Designing a minibinder against NAD(P)H-dependent oxidoreductase subunit E

The target is NAD(P)H-dependent oxidoreductase subunit E from Verrucomicrobiota.

Target sequence: MSFEPPPALCQQIDALVARYPQKRSAVLMVLHALQEHYGHLTLEALEWTARRLDMEPIHVDELVTFYPMFRQEPVGRLHLKICRTLSCALAGSHRLHRRLCEKLGLDPDHRGPQTTPDGAVTVEFVECLATCDAAPVALANDRFLEKADWPTLETLITQARDAASGQSQPPSHPIPSSHSRGGSEC

Starting binder: GGPRFVRDTRLFVNAAKQAKSKEEIEDILEDFDYYIEDYLQDNGKDAFSKDQIQVLQEYSDEIARLANQ

In silico complex, binder last:
């Protein structure tokens, strides 16, 4: 099947491209828009981007490979973003992040997102614009977690792994949206 | 950059002075070390001057002393 974004996304992308003197200058914005919509970038999405922007497919592939924010694999059902800024560091966020990586078998020194081998949990250590009394701050998908601690994260991880192993509840509509209200007040 | 980062790490010493137990101070020392390591991974092993390394060592030593009071 040929890859084609929905008409509304194509219109959004074309509007982004129109902001630039040359189509190829919009490539990072186009890749971001596709990743926001699909969750990750498939080979078909990269090829579509190349055609839309009059670029060679290998040049688009090089960009996706060089920039760590782009992912060519799906993120887990649970995507945990742990804040690394000073106020959260003072509240123990670095120890929390390292414990999280240790328990999940991930590398705490990795730059960018990491996903567990079973595909259930993605962990990322990020800059965050947290309020000063909420530290340490984390995001669980779109849900803002204040004063995040290991028992809370452990519960979320267990729930995400139980849902994946059960497979009795197919996702009703898993596509991310710009206005997701799935328990986040970000 | 680097000078602001080093100055801001003084706040870990202040947190250690306010801590209620040796365990909290040891946790703060661990957090201090990880915060510095995280900065070095983003900015390279040469991110700090010799004088800045000395300041960071002095802060580490002060937190360690507070843990042993």

The structures here are computed rather than measured, so read every effect on binding as a prediction.

1. Predicted affinity with D27E: no real departure from the starting design. Binder Asp27, on helix 2, lies against target Arg95 and forms both a salt bridge and a backbone hydrogen bond with it. Glutamate, one methylene longer, keeps the packing and the salt bridge but loses the hydrogen bond, which suggests that this bond adds little. The starting design remains the incumbent, the one to beat.

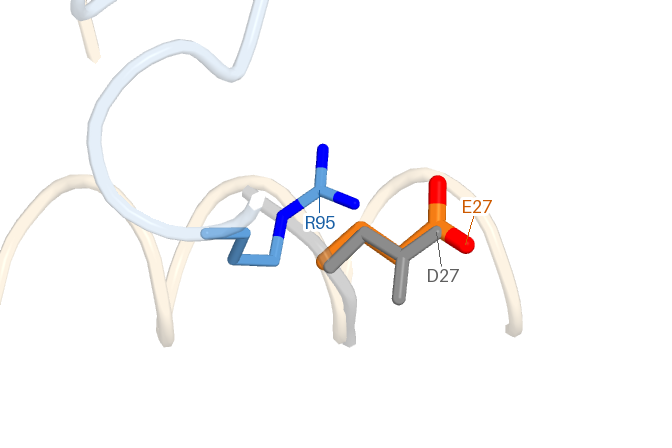
D27E beside target Arg95, with the old side chain in gray, the new one in orange and the target in blue. These views use one predicted model apiece and draw its polar contacts as dashes; only those that persist from model to model count as bonds in the text.

2. For the V55T variant, predicted binding to the target improves. Binder position 55 is on helix 3, and neither valine nor threonine makes a lasting contact with the target. The swap trades a methyl group for a hydroxyl in a side chain of similar shape, but the contacts don't explain the gain. V55T is carried forward.

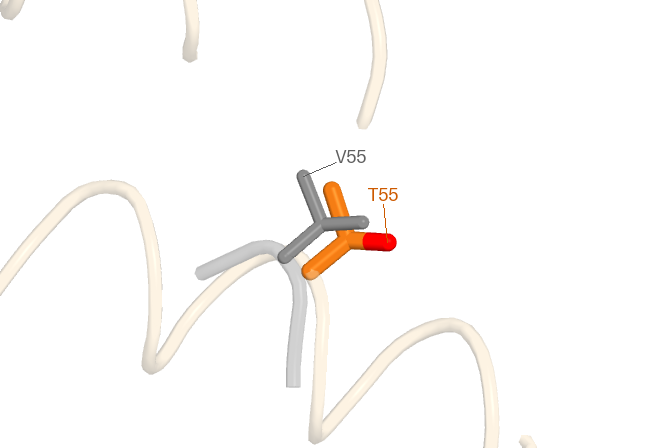
V55T, with no target residue near enough to be drawn.

3. After Y35N+D38K, the computed affinity is far lower. Both swaps are on helix 2. In the incumbent, Tyr35 rests on target Leu86, Ala89 and His94, while Asp38 forms salt bridges with target Arg84 and Arg111 and touches His94 and Phe125. The variant cannot be placed reliably on the target. Asparagine lacks the aromatic surface, and lysine would bring a positive charge up to the arginines, so either could be responsible. Both are dropped.

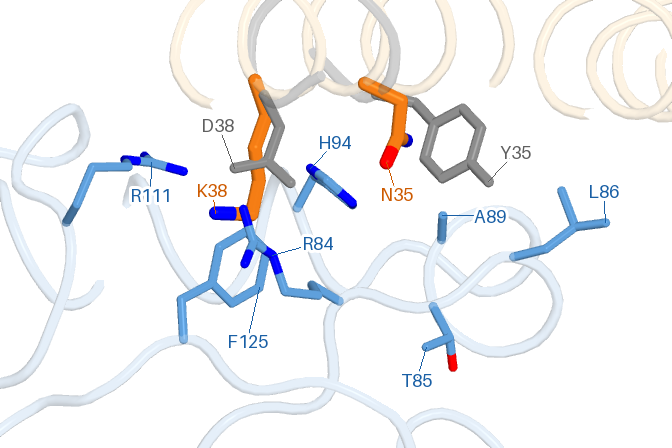
Y35N+D38K laid onto the earlier pose, with target Arg84, Leu86, Ala89, His94, Arg111 and Phe125.

4. From what the model says, D31T+Y34W likely diminishes binding sharply. On helix 2 of the incumbent, Asp31 makes a salt bridge with target Arg95, and Tyr34 lies across target His94, Arg95 and Arg98. No trustworthy bound arrangement emerges for the variant. Threonine removes a charge and branches close to the backbone, while tryptophan needs more room than tyrosine. This round cannot separate those effects, and the incumbent stays.

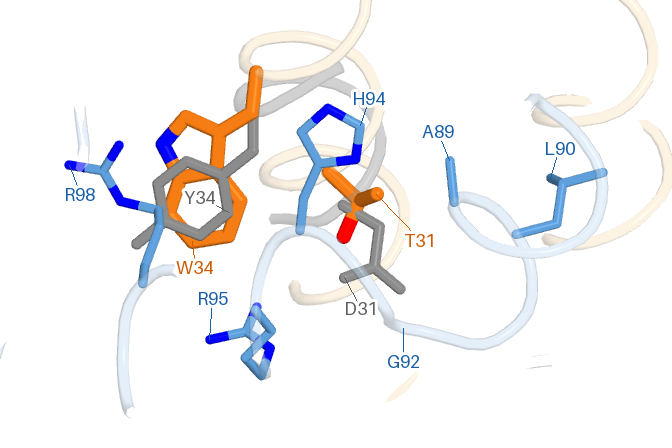
D31T+Y34W near target Ala89, Leu90, Gly92, His94, Arg95 and Arg98.

5. Predicted affinity with F12N: a steep decline from the incumbent. Binder Phe12 reaches from helix 1 to target Ala89 and Leu90, a nonpolar patch on a helix. With asparagine there, the model no longer settles on a binding mode. A small polar amide is presumably a poor cover for that greasy surface, and Phe12 is kept.

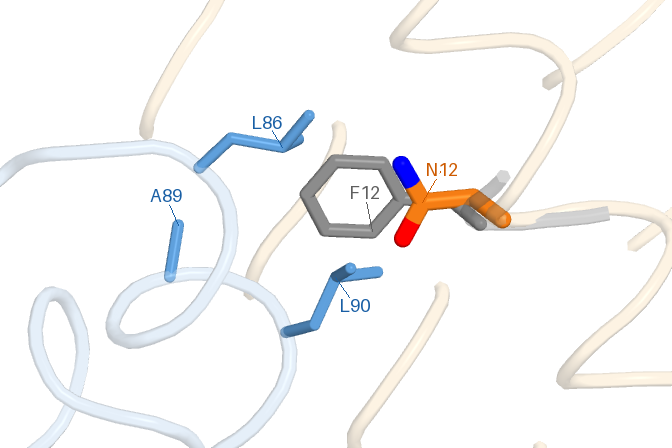
F12N laid onto the earlier pose, facing target Leu86, Ala89 and Leu90.

6. For the D31S variant, modeled binding is essentially unchanged. Serine gives up the aspartate's salt bridge and packing with target Arg95 and hydrogen bonds to that residue instead. Meanwhile, binder Phe12 gains a contact with target Leu86. The gains may offset the losses, and a negative charge at position 31 appears dispensable. The incumbent keeps its aspartate.

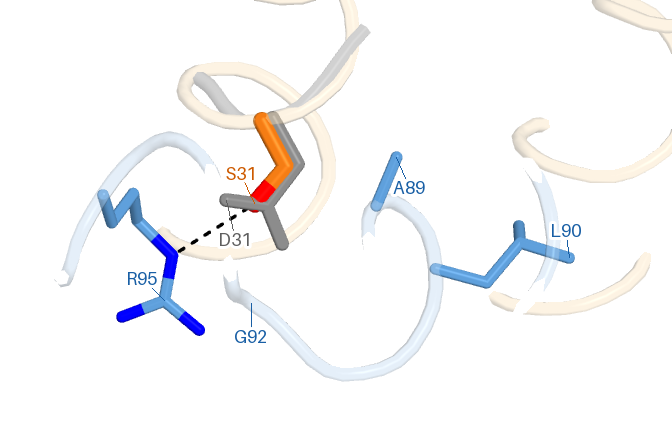
D31S with target Ala89, Leu90, Gly92 and Arg95.

7. After D38I, the expected affinity is much lower. Isoleucine could in principle pack against target His94 and Phe125, but it cannot replace the aspartate's salt bridges to Arg84 and Arg111, and the binder's placement becomes uncertain. This single swap points to the carboxylate as the important feature at position 38. That fits round 3, although it doesn't clear Y35N. Asp38 stays.

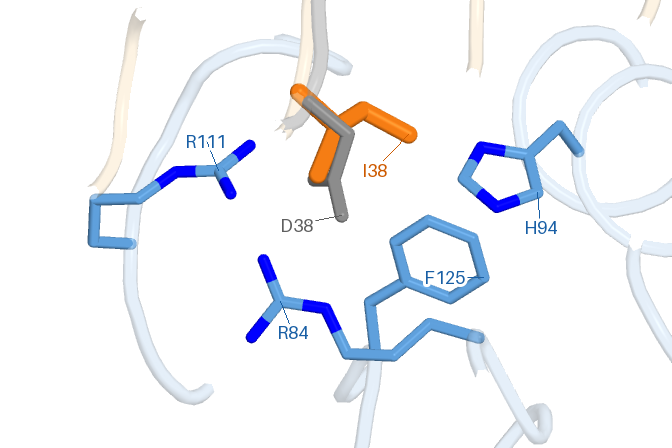
D38I laid onto the earlier pose, among target Arg84, His94, Arg111 and Phe125.

8. According to the model, F12K likely weakens binding a great deal. Lysine offers a long aliphatic stem in place of the ring that covers target Ala89 and Leu90, but it is flexible and ends in a charge. The variant yields no dependable complex and is discarded. Taken with F12N, this suggests that the patch wants a hydrophobic partner and that reach alone is not enough.

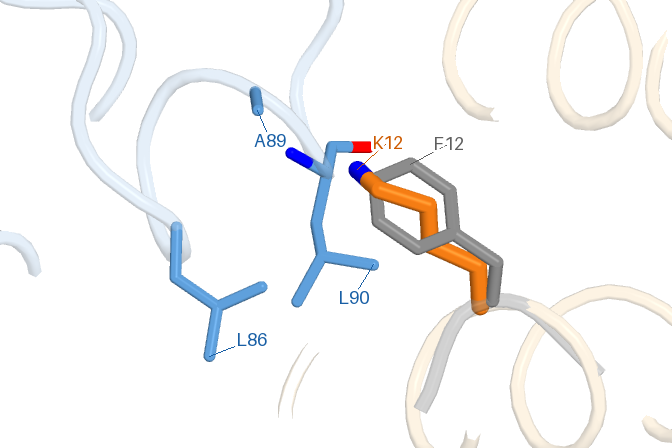
F12K laid onto the earlier pose, beside target Leu86, Ala89 and Leu90.

9. Predicted affinity with Y34Q: a decline from the incumbent. Glutamine at binder position 34 still touches target His94 and Arg98 but loses the tyrosine's contact with Arg95. Flat aromatic rings pack well against histidine and arginine, and the narrower glutamine probably cannot span the same surface. The swap is not kept.

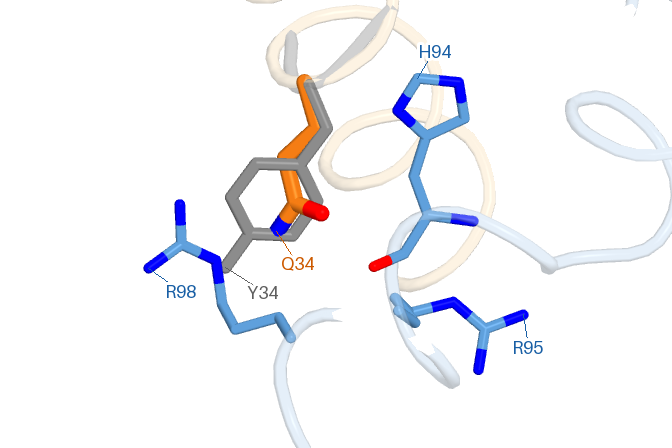
Y34Q with target His94, Arg95 and Arg98, the old binder laid onto the new pose.

10. For the E30D+Y35V variant, computed binding deteriorates badly. On helix 2 of the incumbent, Glu30 leans on target Arg95 and Tyr35 covers target Leu86, Ala89 and His94. Both swaps shorten a side chain, and the model cannot position the result with any certainty. Losing the ring looks like the bigger change, and round 3 also removes it, but neither round isolates position 35. The incumbent holds.

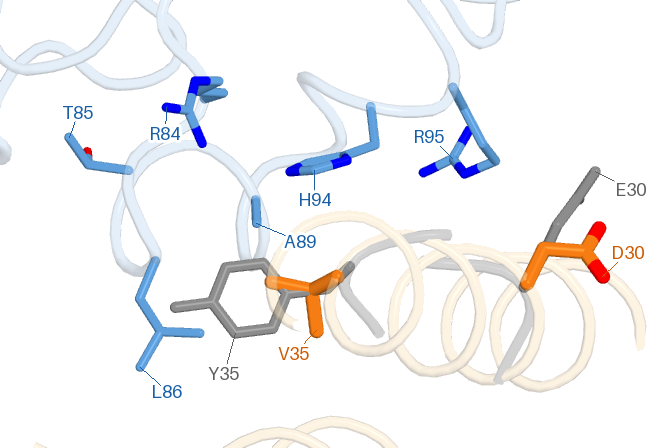
E30D+Y35V near target Arg84, Thr85, Leu86, Ala89, His94 and Arg95.

11. After Y34A, the modeled affinity is lower. Alanine retains only the contact with target His94, giving up Arg95 and Arg98. As with glutamine, the binder still finds its place on the target, so Tyr34 seems to strengthen the predicted interaction without being essential for docking. The tyrosine stays.

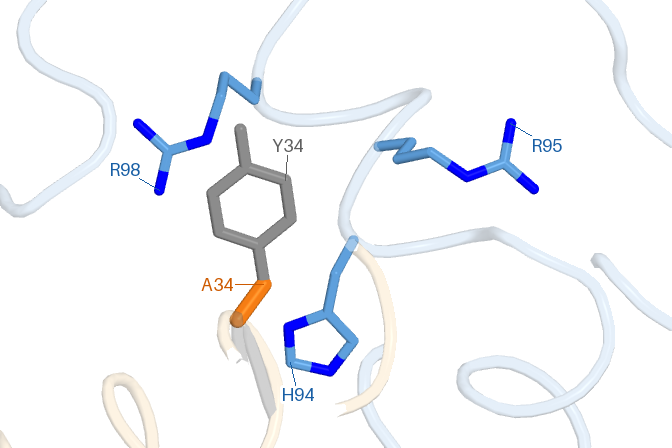
Y34A opposite target His94, Arg95 and Arg98.

12. From what the model says, D31W likely diminishes binding severely. The compact aspartate paired with target Arg95 becomes a bulky indole, and no credible bound structure results. Lost charge alone is an unlikely cause, since serine is tolerated in round 6. Crowding against the target is the more plausible reading, and the swap is dropped.

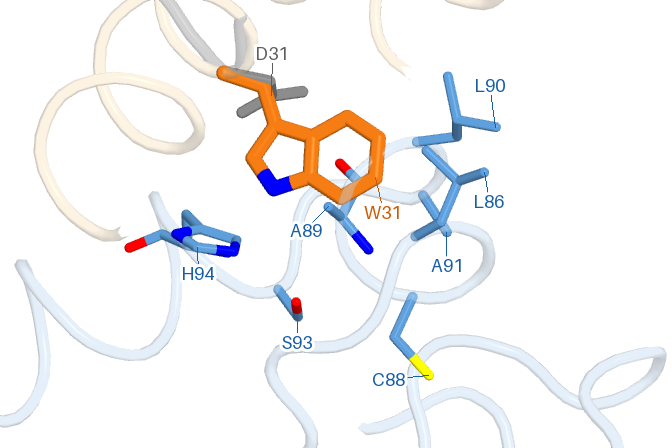
D31W laid onto the earlier pose, with target Leu86, Cys88, Ala89, Leu90, Ala91, Ser93 and His94.

13. Predicted affinity with D31S+E37N: an improvement over the incumbent. Binder Ser31 again replaces the salt bridge to target Arg95 with a hydrogen bond, and binder Phe12 again picks up target Leu86. Further along helix 2, Glu37 only grazes target Arg98 in the incumbent, despite their salt bridge in the starting design. Asn37 hydrogen bonds to target Asp109 instead, a partner better suited to a neutral amide than to another acid. Since D31S alone makes little difference, the gain probably comes from E37N, by itself or together with the serine. Both swaps join V55T.

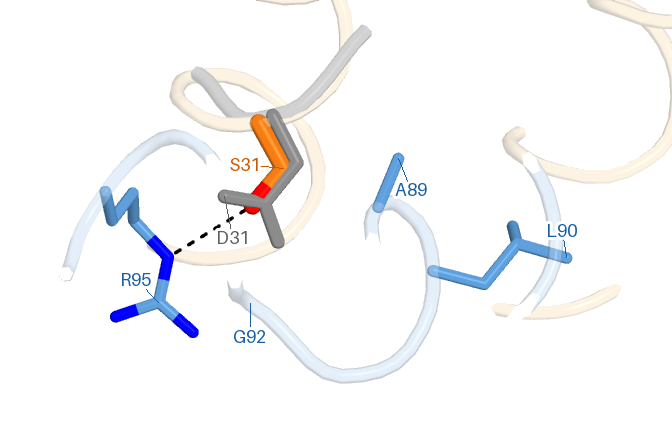
The D31S swap, with target Ala89, Leu90, Gly92 and Arg95.

14. For the Q41L variant, binding is predicted to improve. Binder Gln41, on helix 2, sits against target loop residues Asp109 and Arg111, and leucine keeps the same partners, so the contacts alone don't account for the gain. Leucine may fit better against the nonpolar stems of those charged side chains, or it may help steady the helix. Q41L becomes part of the incumbent.

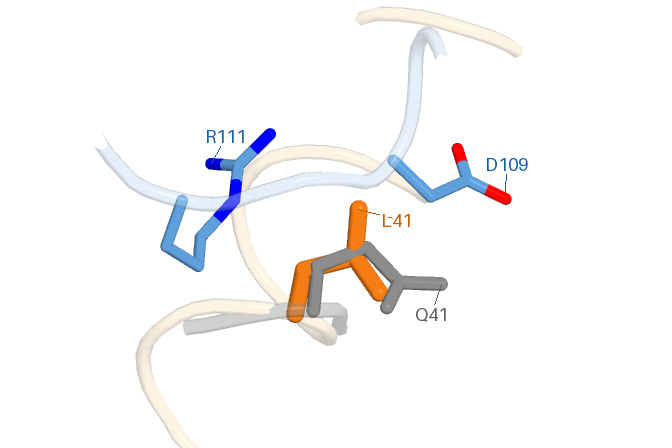
Q41L against target Asp109 and Arg111.

15. After A15V, the computed affinity is about the same. Binder Ala15, on helix 1, has no consistent contact with the target. The larger valine just brushes target Leu90, while binder Phe12 loses its contact with target Leu86. These small changes may cancel, and the incumbent keeps its alanine.

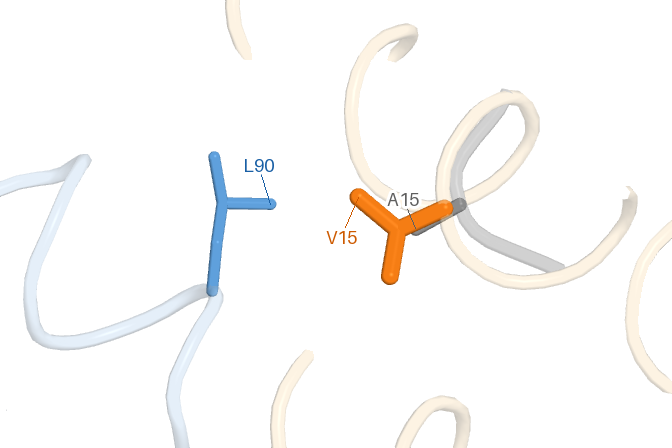
A15V next to target Leu90.

The best design overall comes from round 14 and carries V55T+D31S+E37N+Q41L. It is predicted to bind far better than the starting binder, and its interface is modeled with confidence.

Final sequence: GGPRFVRDTRLFVNAAKQAKSKEEIEDILESFDYYINDYLLDNGKDAFSKDQIQTLQEYSDEIARLANQ

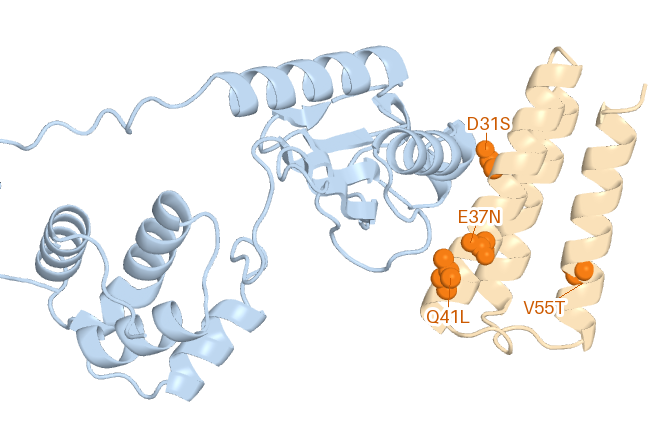
The whole final complex, with the target in pale blue, the binder in pale orange and the side chains that differ from the start as orange spheres.

For this target, the predictions favor a binder that covers the nonpolar patch at Leu86, Ala89 and Leu90 and pairs acids with the nearby arginines. The clearest requirements on the binder are a large hydrophobic side chain at position 12, here phenylalanine, and an acid at 38 facing target Arg84 and Arg111. Tyrosine is preferred at 34, where it spans target His94, Arg95 and Arg98. Binder Tyr35 also looks worth keeping, though that evidence comes only from paired swaps. Binder Asp8 and Leu11 help cover the patch and Asp42 shares the arginines of Asp38, but their importance is untested.

Elsewhere on the binder, the predictions accept either acid at 27 and a small aspartate or serine at 31. They favor asparagine at 37 alongside Ser31, leucine at 41 and, for reasons the interface doesn't reveal, threonine at 55. They argue against polar or charged residues at 12, removing the acid at 38, giving up the ring at 34 and adding bulk at 31.